The binder, a nanobody, covered a patch of strands and neighbouring loops on a bacterial single-stranded DNA-binding protein. All the structures and binding effects described here were computed, and none was measured.

Target sequence: MNSVSLTGYLVANIESTEKGFVNFLLIAPRSASPGGTPRTDAIPCSCSGSEAAFAKAYLKKGSNIKVTGSIRVYGKEWCVNVNKISIGT

Starting nanobody: EVQLVESGGGVVQPGGSLRLSCVASRIPYGLYYMAWYRQTPGNQRDWLATILFLSRTNYADSVKGRFTVSRDNAKNTVYLQMNSLRPEDTALYYCRDKIDDYWGQGTLVTVSS

Residues are numbered sequentially along each chain, without an antibody scheme. At the start, the binder's CDR2 lay across the target's strands around N23, P44 and E77, while CDR1 and CDR3 reached L25 and the loop from V11 to E15. Each design was made from, and compared with, the best so far, called the reference.

## Design 1: N58D and I99M

The binder's N58, in CDR2, hydrogen-bonded to the backbone of target S16, and I99, in CDR3, rested against V11. Changing both was predicted to be harmless, with no real gain, and the starting design remained the reference. The variant could not be placed reliably, so that verdict is uncertain.

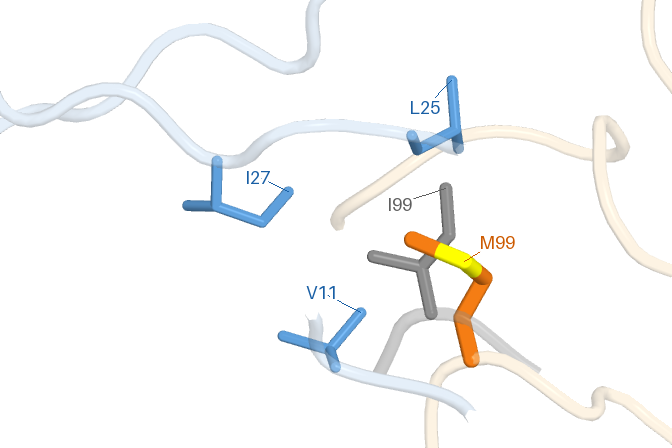
I99M near target V11, L25 and I27, with the old side chain gray, the new one orange and target residues blue. Here and below, any dashes link polar atoms that lie close in one sampled model; the text follows the consensus of the predictions, so the two can differ.

## Design 2: T57W

T57, in CDR2, had no consistent contact with the target. The predicted effect of tryptophan was neutral, and it was not kept. The ring only grazed target E18. Elsewhere, binder Y33 gained a hydrogen bond to the L25 backbone, while L52 left N23 and F53 left C79. The extra bulk apparently found little to pack against.

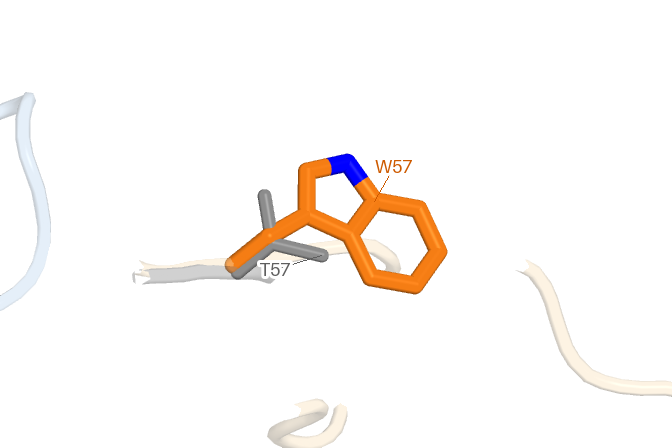
T57W, with no target residue close enough to be drawn.

## Design 3: Y32L

Y32, in CDR1, lay against target L25. Leucine was predicted to be helpful, and this design became the reference. It kept the L25 contact, while binder L52 reached E15 and framework R71 lost its salt bridge to E77. A smaller nonpolar side chain may have let the neighbouring loops settle better.

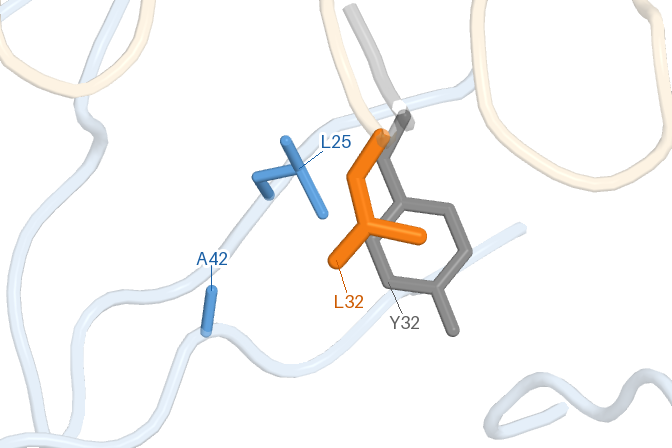
Y32L beside target L25 and A42.

## Design 4: R56Y and I99M

R56, in CDR2, touched target T17 and hydrogen-bonded to N23 and S46, while I99 touched V11 and L25. The modelled interaction stayed about as strong, and neither change was kept. Methionine matched isoleucine's contacts, tyrosine simply leaned on N23, and binder L52 lost E15. Arginine's hydrogen bonds therefore seemed dispensable, unless methionine made up for them.

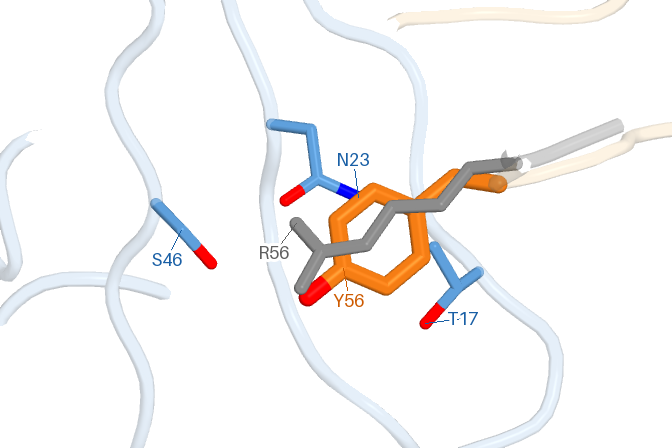
R56Y with target T17, N23 and S46.

## Design 5: Y33N and L54N

Y33, in CDR1, contacted target A12, E15 and L25, with a hydrogen bond to E15. L54, in CDR2, sat against Y74, E77 and C79 and bonded to E77 through its backbone. Two asparagines were predicted to be very harmful and were dropped. No dependable pose emerged. Small polar side chains probably gave up packing at both sites, though their separate effects are unknown.

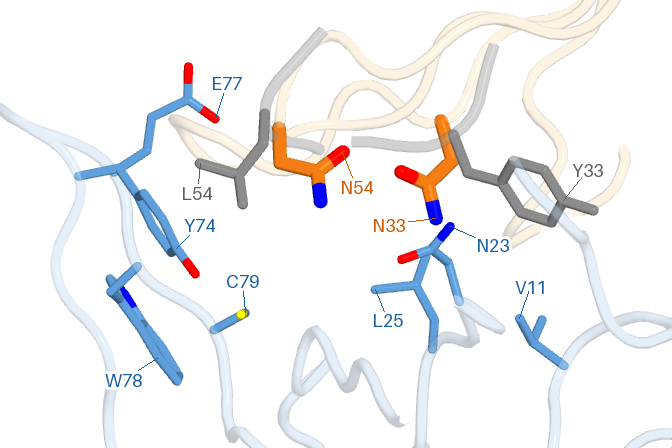
Y33N and L54N laid onto the reference pose, near target V11, L25, Y74, E77 and C79.

## Design 6: L52H and R56Q

L52, in CDR2, lay against target E15 and N23, and R56 still engaged T17, N23 and S46. The predicted effect was negative, so the reference stood. Histidine touched N23 and F24 but not E15, and glutamine retained only a bond to N23. The cost could have come from the polar ring at 52, the shorter reach at 56, or both.

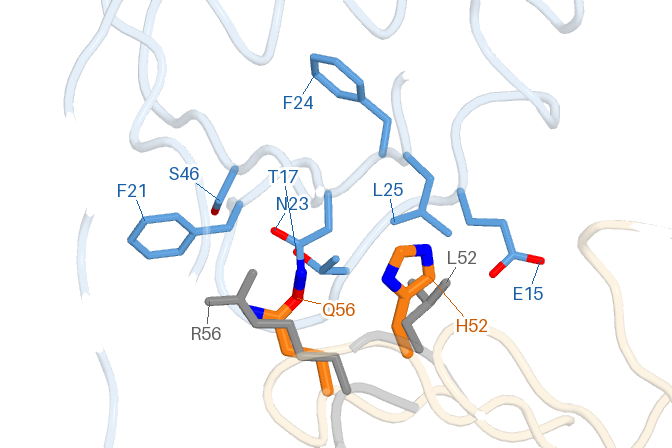
L52H and R56Q among target E15, T17, N23, F24 and S46.

## Design 7: F53D

F53, in CDR2, covered target N23, L25, P44, C45 and C79. With aspartate the modelled interaction got stronger, making this the reference. The new carboxylate sat near the like charge of E77, which hardly explains a gain. However, the binder had shifted. Framework Y37 now hydrogen-bonded to E15 and W47 met E15 and S16, while Y33 lost packing with A12 and E15, and L52 with E15. The benefit probably came from this new seating.

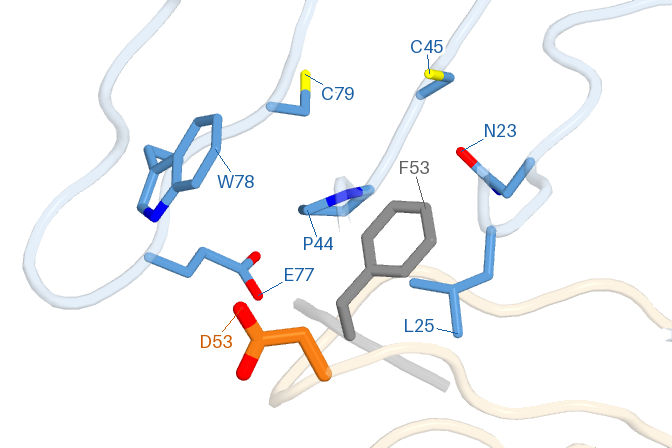
F53D with target N23, L25, P44, C79 and E77.

## Design 8: L52T and R96M

L52 now nestled among target N23, F24, L25 and P44, and R96, in CDR3, formed a salt bridge with E15. The predicted effect of changing both was strongly negative, and the pair was discarded. The binder's position became uncertain. Threonine offers less nonpolar surface and methionine has no charge to pair with E15, so either could have been responsible.

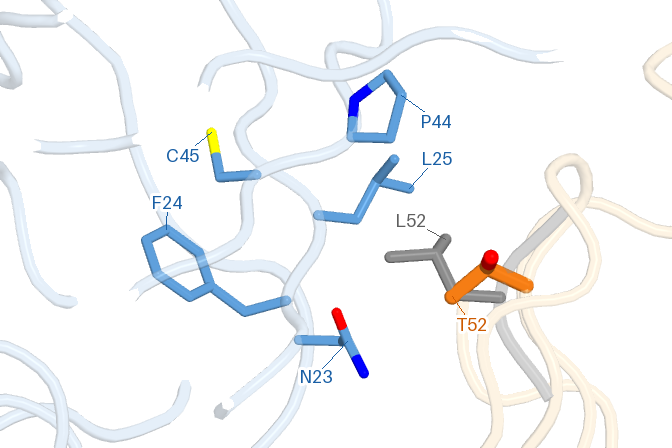
L52T laid onto the reference pose, beside target N23, F24, L25 and P44.

## Design 9: L52N and K98H

L52 held the same strand contacts. K98, in CDR3, touched target A12, hydrogen-bonded to the N13 backbone and paired with E15. The modelled interaction got much weaker, and the reference was retained. Again there was no trustworthy pose. Asparagine would make the packing site polar, and histidine, shorter and mostly uncharged, would struggle to do lysine's job.

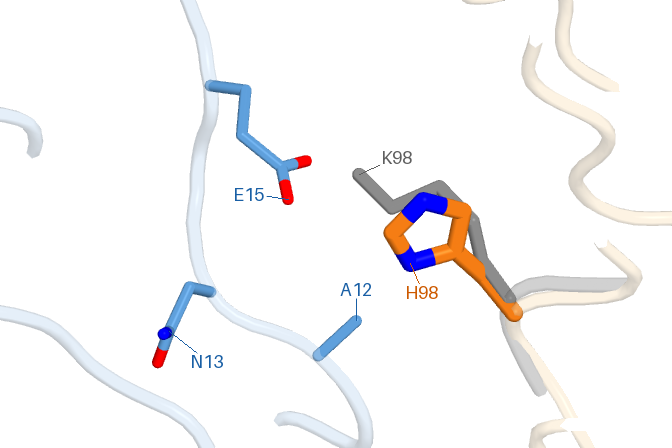
K98H laid onto the reference pose, near target A12, N13 and E15.

## Design 10: L52I and R56L

L52 still touched target N23, F24, L25 and P44, while R56, since the shift, lay along N23, E77 and C79. These changes were predicted to be helpful and both were carried forward. Isoleucine kept N23, F24 and P44, leucine rested on N23, and the backbone of binder T57 gained a hydrogen bond to N23. Compact nonpolar side chains may have let CDR2 sit closer to the strand, although neither can be credited alone.

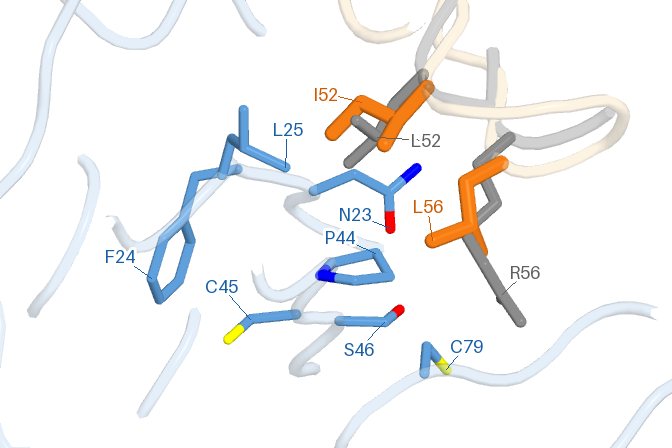
L52I and R56L against target N23, F24, L25, P44 and C79.

## Design 11: Y33L

Y33 spanned target V11, A12 and L25. Leucine was predicted to be very harmful, so tyrosine stayed. Of those residues leucine reached only L25, and a new contact between binder L56 and P44 did not compensate. The position seemed to need the ring's reach from strand to loop.

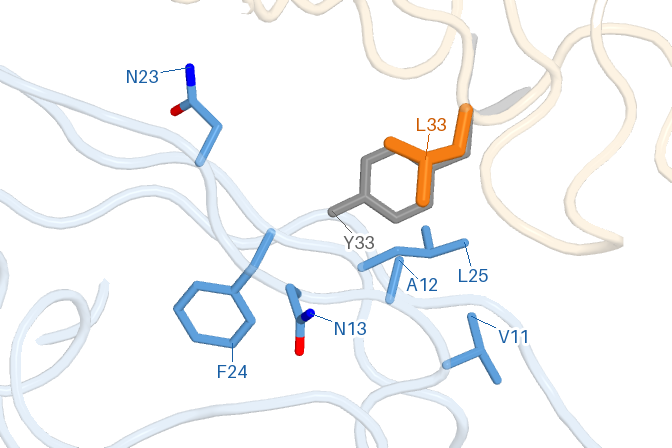
Y33L near target V11, A12 and L25.

## Design 12: Y29N and D53F

Y29, in CDR1, hydrogen-bonded to target T40 and touched A42, while D53 pressed against the similarly charged E77. The predicted effect was positive, and this became the reference. Asparagine made no lasting contact, the restored phenylalanine settled on P44, and binder L32 left L25. Trading charge repulsion for ring packing plausibly helped, with the framework contacts now in place, but releasing CDR1 may also have contributed.

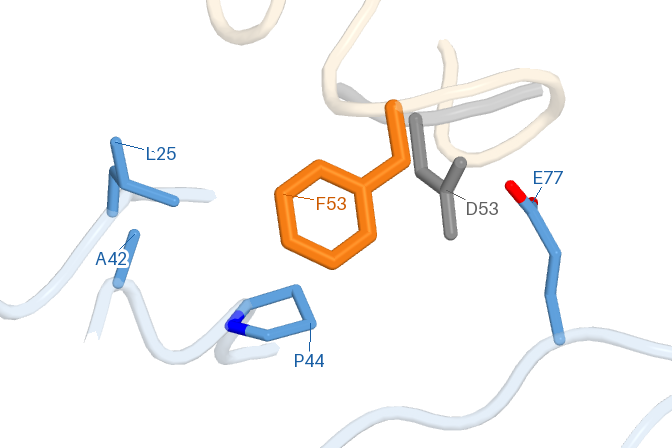
D53F with target L25, A42, P44 and E77.

## Design 13: Y33L

In this reference Y33 touched target V11 and L25. The modelled interaction got far weaker with leucine, which was again rejected. It kept only L25. Binder F53 gained L25 too, but I52 lost P44, N58 lost its bond to the F21 backbone, and R96 lost its salt bridge to E15. Tyrosine thus appeared to steady contacts well beyond its own.

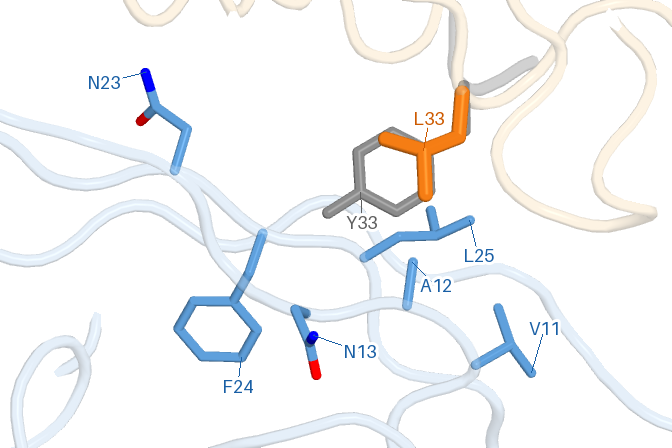
Y33L beside target V11, N23 and L25.

## Design 14: L56R

L56 rested on target N23 and P44. Restoring arginine had a strongly negative predicted effect, so leucine remained. Arginine recovered its hydrogen bonds to N23 and S46, but the binder moved. Its L32, Y33 and F53 regained earlier contacts with L25, E15 and N23, respectively, while Y37 and W47 let go of E15. Arginine had been compatible with the framework contacts in design 7, but here it seemed to favor the older seating.

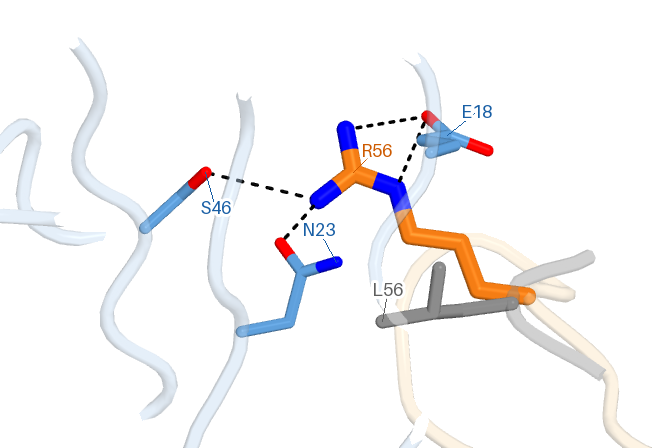
L56R near target E18, N23 and S46, with the old binder laid onto the new pose.

## Design 15: N29F

N29 had no regular partner on the target. Phenylalanine was predicted to be very harmful and was not kept. It packed against I27 and A42, but the pose shifted. Binder Y33 traded V11 for E15, F53 reached N23, and Y37 lost E15. A ring at 29 had been tolerated in the shifted pose alongside D53; alongside F53 it may have drawn the binder back toward its original position.

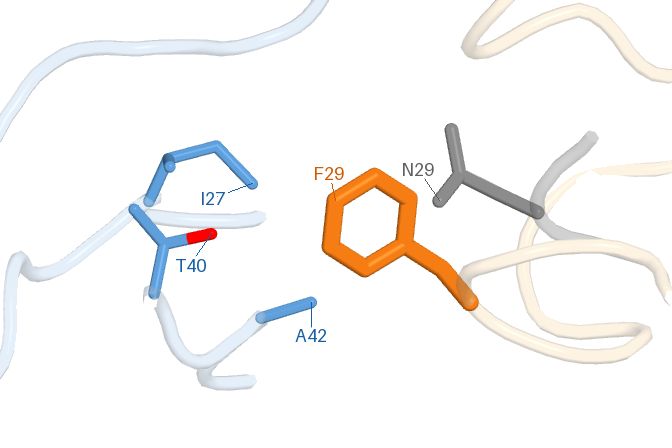
N29F with target I27, T40 and A42.

## Design 16: L54M and L56N

L54 touched target E77 and bonded to it through the backbone, while L56 covered N23 and P44. The modelled interaction became much weaker, leaving the reference unchanged. The variant had no well-defined placement. Asparagine may have suited P44 poorly, or flexible methionine may have loosened the loop at E77.

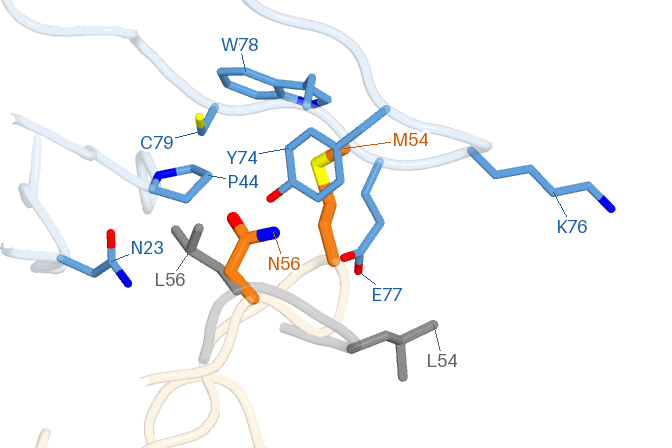
L54M and L56N laid onto the reference pose, near target N23, P44, Y74 and E77.

## The resulting binder

Design 12 was the best overall, predicted to bind far better than the start and with a confidently modelled interface. It carried Y29N, Y32L, L52I and R56L, with position 53 back at phenylalanine.

Final sequence: EVQLVESGGGVVQPGGSLRLSCVASRIPNGLLYMAWYRQTPGNQRDWLATIIFLSLTNYADSVKGRFTVSRDNAKNTVYLQMNSLRPEDTALYYCRDKIDDYWGQGTLVTVSS

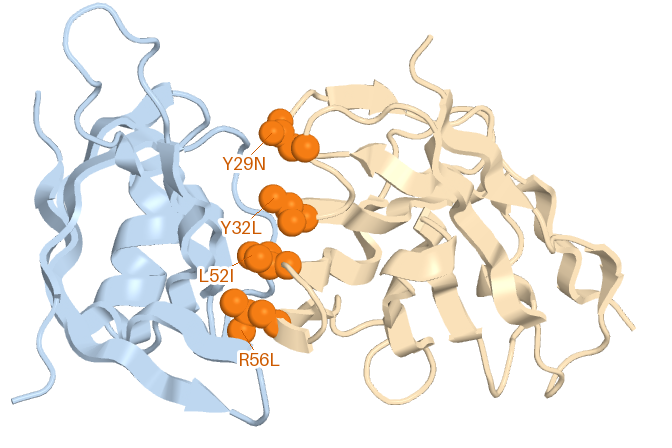
The final complex, with the target pale blue, the binder pale orange and the side chains that differ from the start as orange spheres.

## What this target wants

The predictions favored a nonpolar CDR2 face on the target's strands, with binder I52, F53 and L56 gathered around P44, and I52 and L56 also on N23. Hydrogen bonds ran alongside, from L54 and S55 to target E77 and from T57 and N58 to N23. The clearest single requirement was the binder's Y33, whose ring bridged V11 and L25 where leucine fell short.

At the target's E15, the favored arrangement combined positive charges from binder R96 and K98 with framework Y37 and W47, although none was tested alone. In CDR1, leucine at 32 was preferred to tyrosine, and a small polar residue sufficed at 29.

The predictions argued against shrinking Y33 and, more tentatively because the changes came in pairs, against polar residues at 52 or removing the charges at 96 and 98. In the final background they also disfavored arginine at 56 and phenylalanine at 29, which each added local contacts but displaced the framework from E15.